# Side-chain changes in an Fv against a Paracoccaceae monooxygenase

The binder covers a surface of helix, strand and loop on an antibiotic biosynthesis monooxygenase from Paracoccaceae. It is an antibody Fv, with chains VH and VL, and numbering runs sequentially along each chain shown. All structures and binding outcomes here are computed, not measured.

Target sequence: MHFIVNHLPIRADADWPEMARRFGDFAAGLKVSRPGVTSALLLRAGEEEAIVIVGYADLATLKDVSSNVAAPWFAENIRPYLSGPAARSVGEMLAGFA

Starting Fv, the first incumbent: VH: QVQLQESGPGLVKPSETLSLTCTVSGFSIDLSDLHWVRQAPGKGLEWLGVIEPFAVTKYNTPFTSRLTISVDTSKNQFSLKLSSVTAADTAVYYCARQEQLTFDHWGQGTLVTVSS VL: EIVLTQSPDFQSVTPKEKVTITCRASQSVRKNLHWYQQKPDQSPKLLIKHATTLQSGIPSRFSGSGSGTDFTLTINSLEAEDAATYYCQQSKKWKYTFGQGTKLEIK

Predicted structure:
Amino acid sequence: MHFIVNHLPIRADADWPEMARRFGDFAAGLKVSRPGVTSALLLRAGEEEAIVIVGYADLATLKDVSSNVAAPWFAENIRPYLSGPAARSVGEMLAGFA
Amino acid sequence: QVQLQESGPGLVKPSETLSLTCTVSGFSIDLSDLHWVRQAPGKGLEWLGVIEPFAVTKYNTPFTSRLTISVDTSKNQFSLKLSSVTAADTAVYYCARQEQLTFDHWGQGTLVTVSS
Amino acid sequence: EIVLTQSPDFQSVTPKEKVTITCRASQSVRKNLHWYQQKPDQSPKLLIKHATTLQSGIPSRFSGSGSGTDFTLTINSLEAEDAATYYCQQSKKWKYTFGQGTKLEIK
């Protein structure tokens, strides 16, 4: 199981309810259409900071879905809320549950 | 393990297009933010632009009309094209990987001279 | 655009001295400021990330401090191999920028 974690700097004037609604609709659709996606979370980490976590069953699913589905959607729907570059990490789950 | 290597012609004529390729290994190119940075002789570092996953680009303001950064994930390569070059574009050109918003790995650099 | 102004532009120093280099940002970058070392005819090398975190493999004589607009790179006991140009770089906002550089020469 692999995760992509994004730390997002959010504009001070961002509409958090609308951003959350867009993400929620996308995540709900992704859960139905892409069984290899194991989780999709949007966290508010501060007034101007969000964290997005997406989990994948394996690395191949991570590369396919992130490149062909999640990244294009993110660029159109979340990128406009950002005040600067996102910090991205990719990790393999070594322990725990999700 | 992580490696980046620039390649391309070292001499370009004025008004032509400067074209460089960076070949990468040891990391996933399609999940990485990849940059071009240049340094004119005796001068400081100048950020040119970035290509993010899904070919999303950002360019430094002076270059927005002349610069194209692209990626070929099947070849583990990303490239720079700078059109309509002048002597002011003579520089060492670096490709670099971004990790946690830092340039943690750089290519060796390649000198490109713009001269008749 | 966030402008980074380094001080000094260059400095001649004796080995084993403590050296400080400053970087001032035109607006707050919080902790999104990084330091690079560039030796002649070499690529830049990451030294300090996020203002204060030493990059793996970098000698402990290097340290970074600051937040917001005022940042310092410190070399506690300078060695001859530290003769290089040092750059700060911000990643808070798009159009990443570098300071103009600080050249250190060793006597």

## 1. VH K58E

Status of VH K58E: predicted affinity improves over the incumbent. Lys58, in CDR-H2, holds a positive charge near target Arg79. Glutamate replaces that likely repulsion with a salt bridge, apparently outweighing the loss of VL Trp94 packing against target Arg79 and Gly84. The mutation is kept.

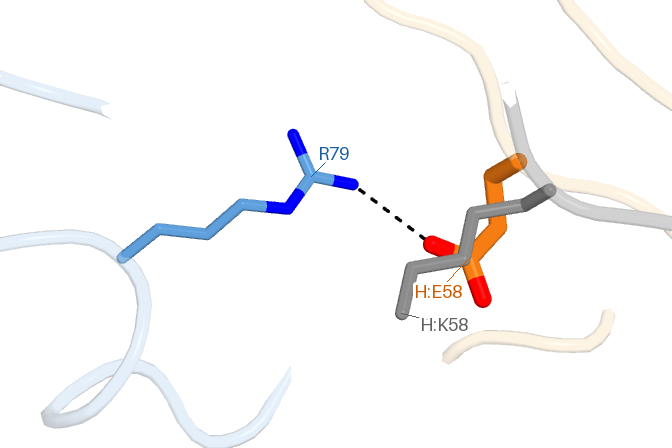
VH K58E beside target Arg79, with the old side chain gray, the new one orange and the target blue. The close-ups each come from a single predicted structure, whose polar contacts are dashed; the description keeps to bonds found in a majority of the models.

## 2. VH S32L

VH S32L, compared with the incumbent, produces looser predicted binding. In CDR-H1, Ser32 grazes target Arg88, and leucine adds only a glancing contact with target Val90. These contacts do not explain the decline. Serine stays.

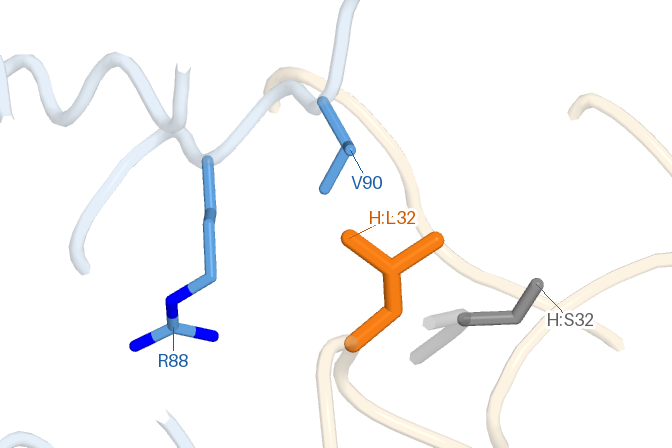
VH S32L with target Arg88 and Val90.

## 3. VH F54P

On the matter of VH F54P, modelled binding is essentially unaffected. Phe54 in CDR-H2 lies against target helix residues Ser66, Ser67 and Ala71. Proline only brushes Ser67, and VH Pro53 loses its packing on target Arg88. The ring seems to offer little net benefit, but the incumbent stands.

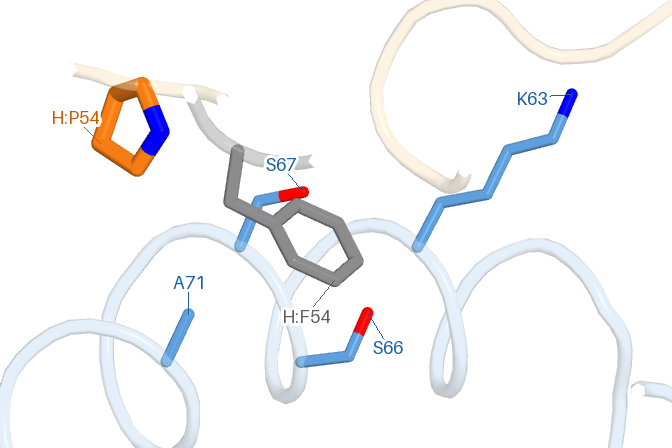
VH F54P with target Lys63, Ser66, Ser67 and Ala71.

## 4. VH T57Q

The VH T57Q variant is predicted to engage the target about as strongly as the incumbent does. Neither polar side chain makes a lasting target contact from this CDR-H2 position, which probably explains the tolerance. Threonine stays.

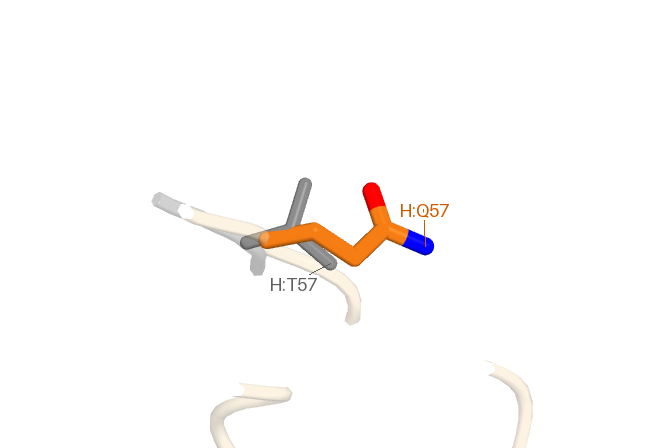
VH T57Q, with no target residue close enough to draw.

## 5. VH L101G

VH L101G is strongly unfavorable for predicted binding. Leu101 in CDR-H3 rests on target Pro85 and Ala87, whereas the glycine variant cannot be placed reliably on the target. Covering this nonpolar patch appears to anchor the Fv, and leucine stays.

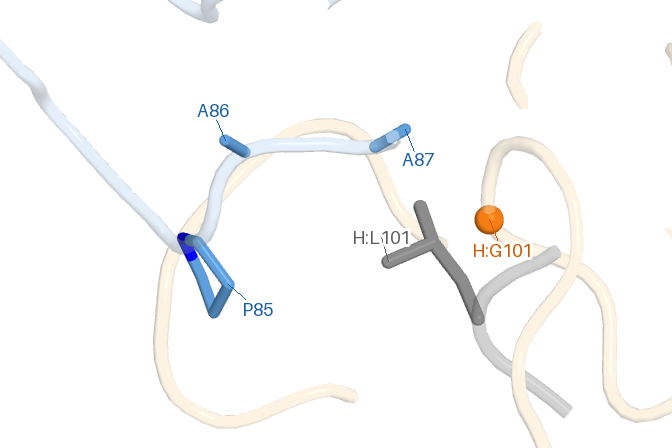
VH L101G with target Pro85, Ala86 and Ala87.

## 6. VH S28D

Status of VH S28D: computed affinity rises above the incumbent's. Ser28 in CDR-H1 hardly reaches target Lys63. Aspartate brings a complementary charge and forms a salt bridge with that helix lysine, the likely source of the gain. The mutation is carried forward.

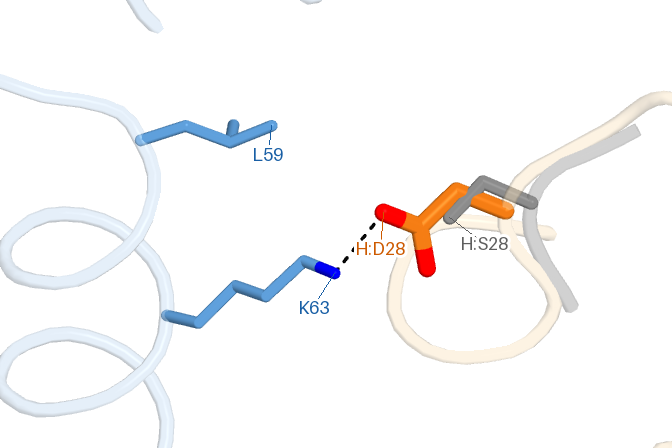
VH S28D with target Leu59 and Lys63.

## 7. VH D30A

VH D30A, set against the incumbent, gives looser modelled binding. Asp30, also in CDR-H1, packs against target Lys63 and pairs with its charge. The short, neutral alanine holds no stable contact, again suggesting that this lysine favors acidic partners. Aspartate stays.

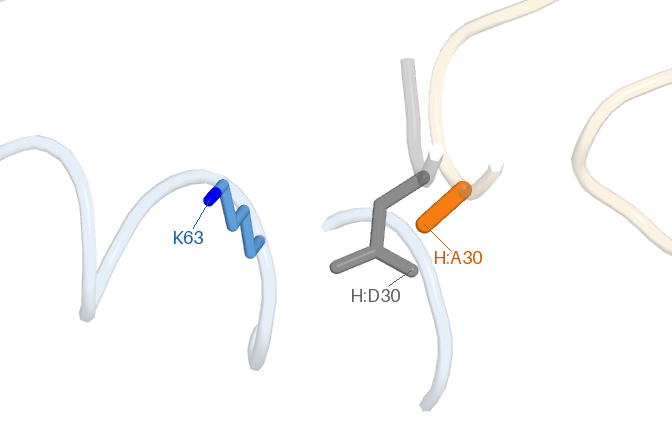
VH D30A with target Lys63.

## 8. VH F54G

With VH F54G, predicted binding improves. The ring's packing on target Ser66, Ser67 and Ala71 gives way to faint contacts with the last two. VH Leu31 gains a backbone hydrogen bond to target Arg88 and VH Val56 settles on target Ala75, although VH Asp30 loses its hold on target Lys63.

Proline also removes the ring but brings no gain, so glycine's backbone freedom may be what lets the loops seat better. This variant becomes the incumbent.

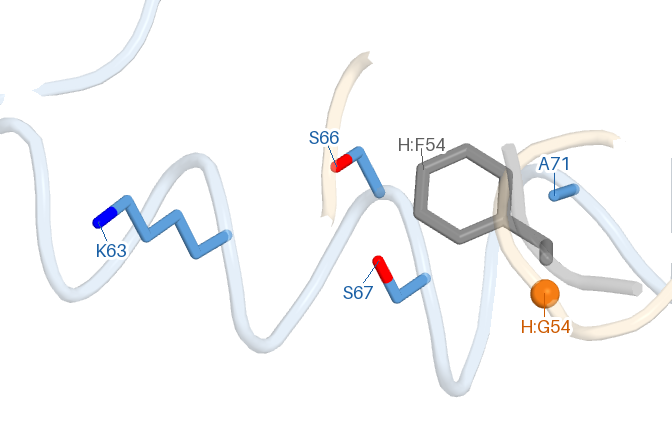
VH F54G with target Lys63, Ser66, Ser67 and Ala71.

## 9. VH Q100W

The VH Q100W variant is expected to engage the target far less strongly than the incumbent does. Gln100 in CDR-H3 hydrogen-bonds to target Ser89 and the backbone of target Arg88. Tryptophan packs against target Val5 and Ser89, with a backbone hydrogen bond to the latter, but the Fv shifts.

VH Asp33 trades its salt bridge with target Arg88 for a bond to that residue's backbone, and the VH Leu31 and Val56 contacts gained in step 8 disappear. New packing by VH Val50 and Glu52 on target Pro85 does not compensate. The indole is probably too bulky here, and glutamine stays.

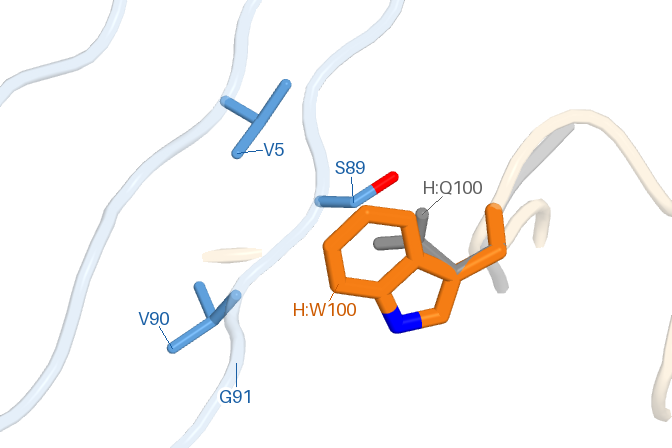
VH Q100W with target Val5, Ser89, Val90 and Gly91, the old binder laid onto the new pose.

## 10. VH L31K

VH L31K is highly unfavorable for computed binding. Leu31 in CDR-H1 nestles against target Leu62, Lys63 and Val90, while its backbone bonds to target Arg88. Lysine keeps none of this, plausibly because its charge suits neither the nonpolar patch nor the neighboring lysine.

The Fv moves, breaking the salt bridges of VH Asp28 and Asp33 and the packing of VH Pro53. In the new pose VL Lys93 pairs with target Glu48 and VL Trp94 meets target Leu82 and Ser83, without making up the loss. Leucine stays.

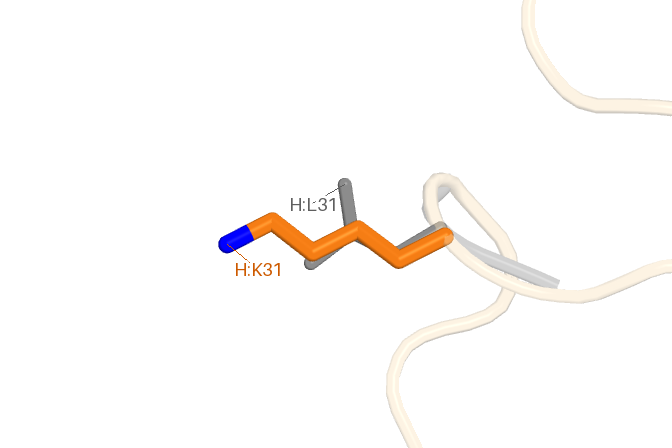
VH L31K, the old binder laid onto the new pose, with no target residue close enough to draw.

## 11. VL K93P

Status of VL K93P: predicted affinity is diminished versus the incumbent. Lys93 in CDR-L3 skims target Ser83 and Pro85, and proline skims Ser83 and Gly84. VL Trp94 gains packing on target Leu82 and Gly84, but VH Glu52 loses its salt bridge to target Arg79, a possible cost of stiffening the loop. The mutation is dropped.

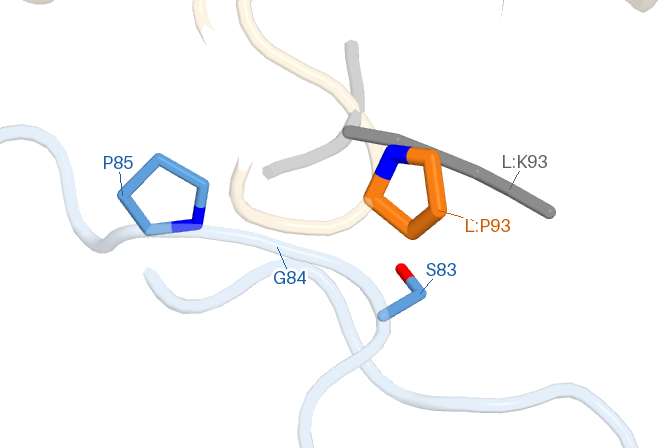
VL K93P with target Ser83, Gly84 and Pro85.

## 12. VL W94M

VL W94M, compared with the incumbent, produces roughly equivalent modelled binding. Trp94 in CDR-L3 lies against target Arg79 and Pro85. Methionine keeps only Pro85, and the salt bridge from VH Glu58 to target Arg79 is lost. Nonpolar cover of Pro85 may suffice here, though the contacts leave unclear why the losses cost so little. Tryptophan stays.

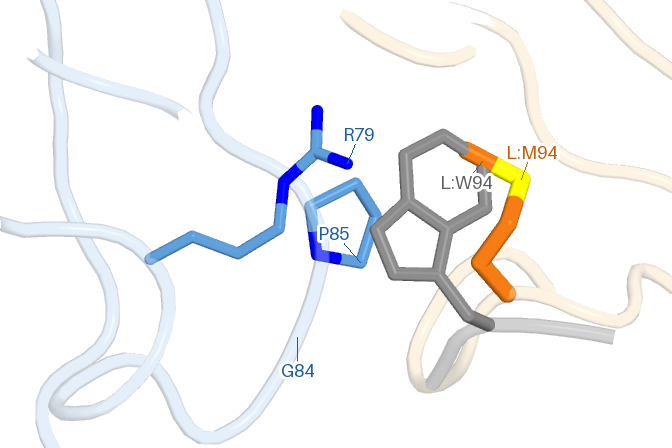
VL W94M with target Arg79, Gly84 and Pro85.

## 13. VH P53D

On the matter of VH P53D, predicted binding suffers badly. Pro53 in CDR-H2 packs against target Arg88. Aspartate forms a salt bridge there and a backbone hydrogen bond to target Ser67, so the contacts alone do not explain the drop. Proline may hold the loop in shape, or burying another acid may be costly. Proline stays.

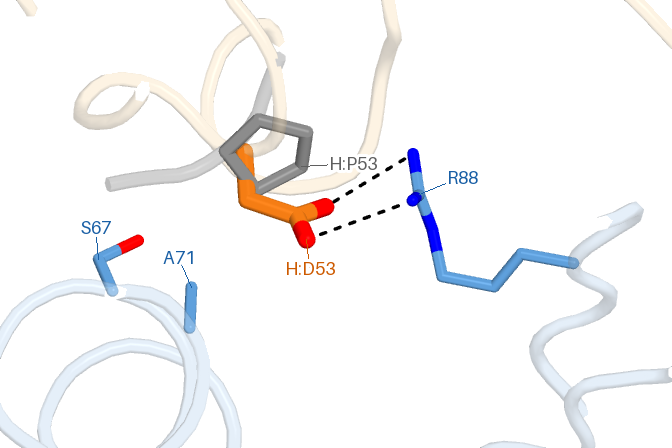
VH P53D with target Ser67, Ala71 and Arg88.

## 14. VH L101I

The VH L101I variant is computed to engage the target less strongly than the incumbent does. Leucine covers target Pro85 and Ala87, but isoleucine covers only Ala87, and VH Gln100 loses its bond to the backbone of target Arg88. Branching closer to the main chain seems to spoil the fit despite similar hydrophobicity. Leucine stays.

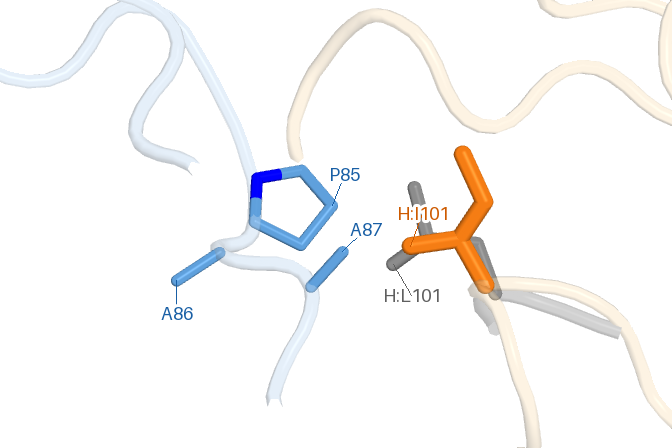
VH L101I with target Pro85, Ala86 and Ala87.

## 15. VL K93G

VL K93G is favorable for predicted binding. Lysine's faint contacts with target Ser83 and Pro85 become equally faint ones with Gly84 and Pro85. Next door, however, VL Trp94 adds packing on target Leu82, Ser83 and Gly84. Glycine's flexibility may allow this while sparing the VH Glu52 salt bridge lost with proline. The mutation is kept.

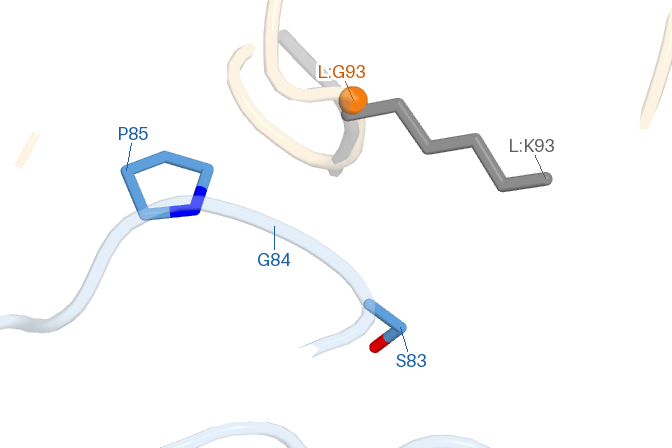
VL K93G with target Ser83, Gly84 and Pro85.

## 16. VL S91A

Status of VL S91A: predicted affinity stays about level with the incumbent's. Both small residues just graze target Pro85 from CDR-L3, so the hydroxyl looks dispensable. VL Trp94 gains a hydrogen bond to the backbone of target Leu82 without evident benefit. Serine stays.

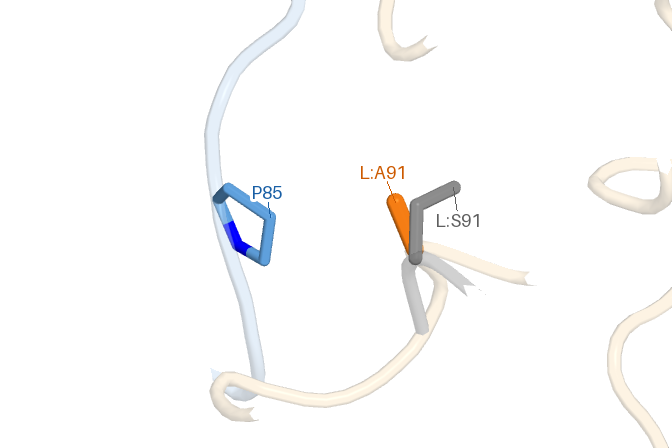
VL S91A with target Pro85.

## 17. VL W94L

VL W94L, compared with the incumbent, produces looser computed binding. Trp94 now spans target Arg79 and Leu82 through Pro85, whereas leucine reaches only Gly84. Unlike methionine in step 12, it gives up Pro85, which may explain the difference, although the two mutations start from different incumbents. Tryptophan stays.

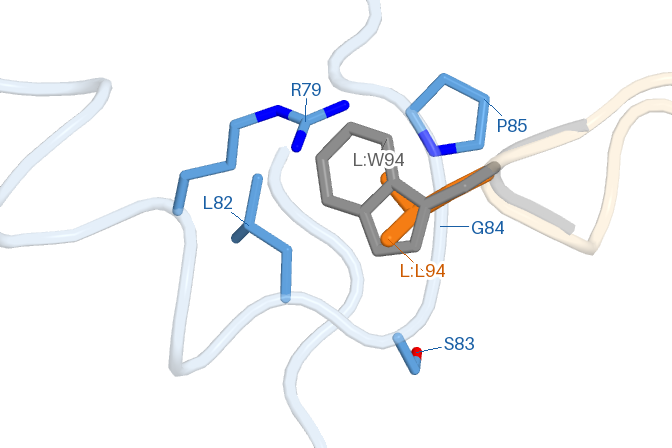
VL W94L with target Arg79, Leu82, Ser83, Gly84 and Pro85.

## The final design and what the target favors

The best design in the series carries VH S28D, F54G and K58E with VL K93G. It is predicted to bind far better than the start, through a confidently modelled interface.

Final Fv: VH: QVQLQESGPGLVKPSETLSLTCTVSGFDIDLSDLHWVRQAPGKGLEWLGVIEPGAVTEYNTPFTSRLTISVDTSKNQFSLKLSSVTAADTAVYYCARQEQLTFDHWGQGTLVTVSS VL: EIVLTQSPDFQSVTPKEKVTITCRASQSVRKNLHWYQQKPDQSPKLLIKHATTLQSGIPSRFSGSGSGTDFTLTINSLEAEDAATYYCQQSKGWKYTFGQGTKLEIK

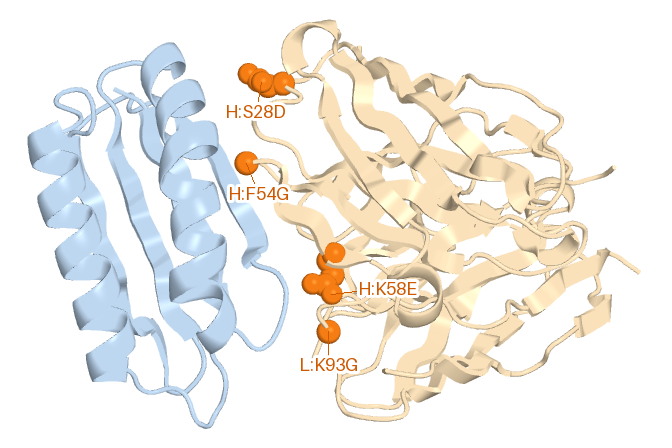
The final complex, with the target pale blue, the binder pale orange and side chains that differ from the start as orange spheres.

The predictions favor a core of well-fitted nonpolar side chains: VH Leu31 against target Leu62 and Lys63, VH Leu101 over target Pro85 and Ala87, and VH Pro53 on target Arg88. Beside them, the slender, polar VH Gln100 bonds to the target strand. Acids are favored opposite the target's basic residues, with VH Asp28 facing Lys63, VH Glu52 and Glu58 facing Arg79, and VH Asp33 facing Arg88, though Glu52 and Asp33 are not tested by mutation. Aspartate also outranks alanine at VH 30.

The predictions further favor glycine at VH 54 and VL 93, where neighbors gain contacts, and a side chain at VL 94 that reaches target Pro85, as tryptophan does. They argue most strongly against lysine at VH 31, aspartate at VH 53, tryptophan at VH 100 and glycine at VH 101. They also disfavor leucine at VH 32 or VL 94, isoleucine at VH 101 and proline at VL 93.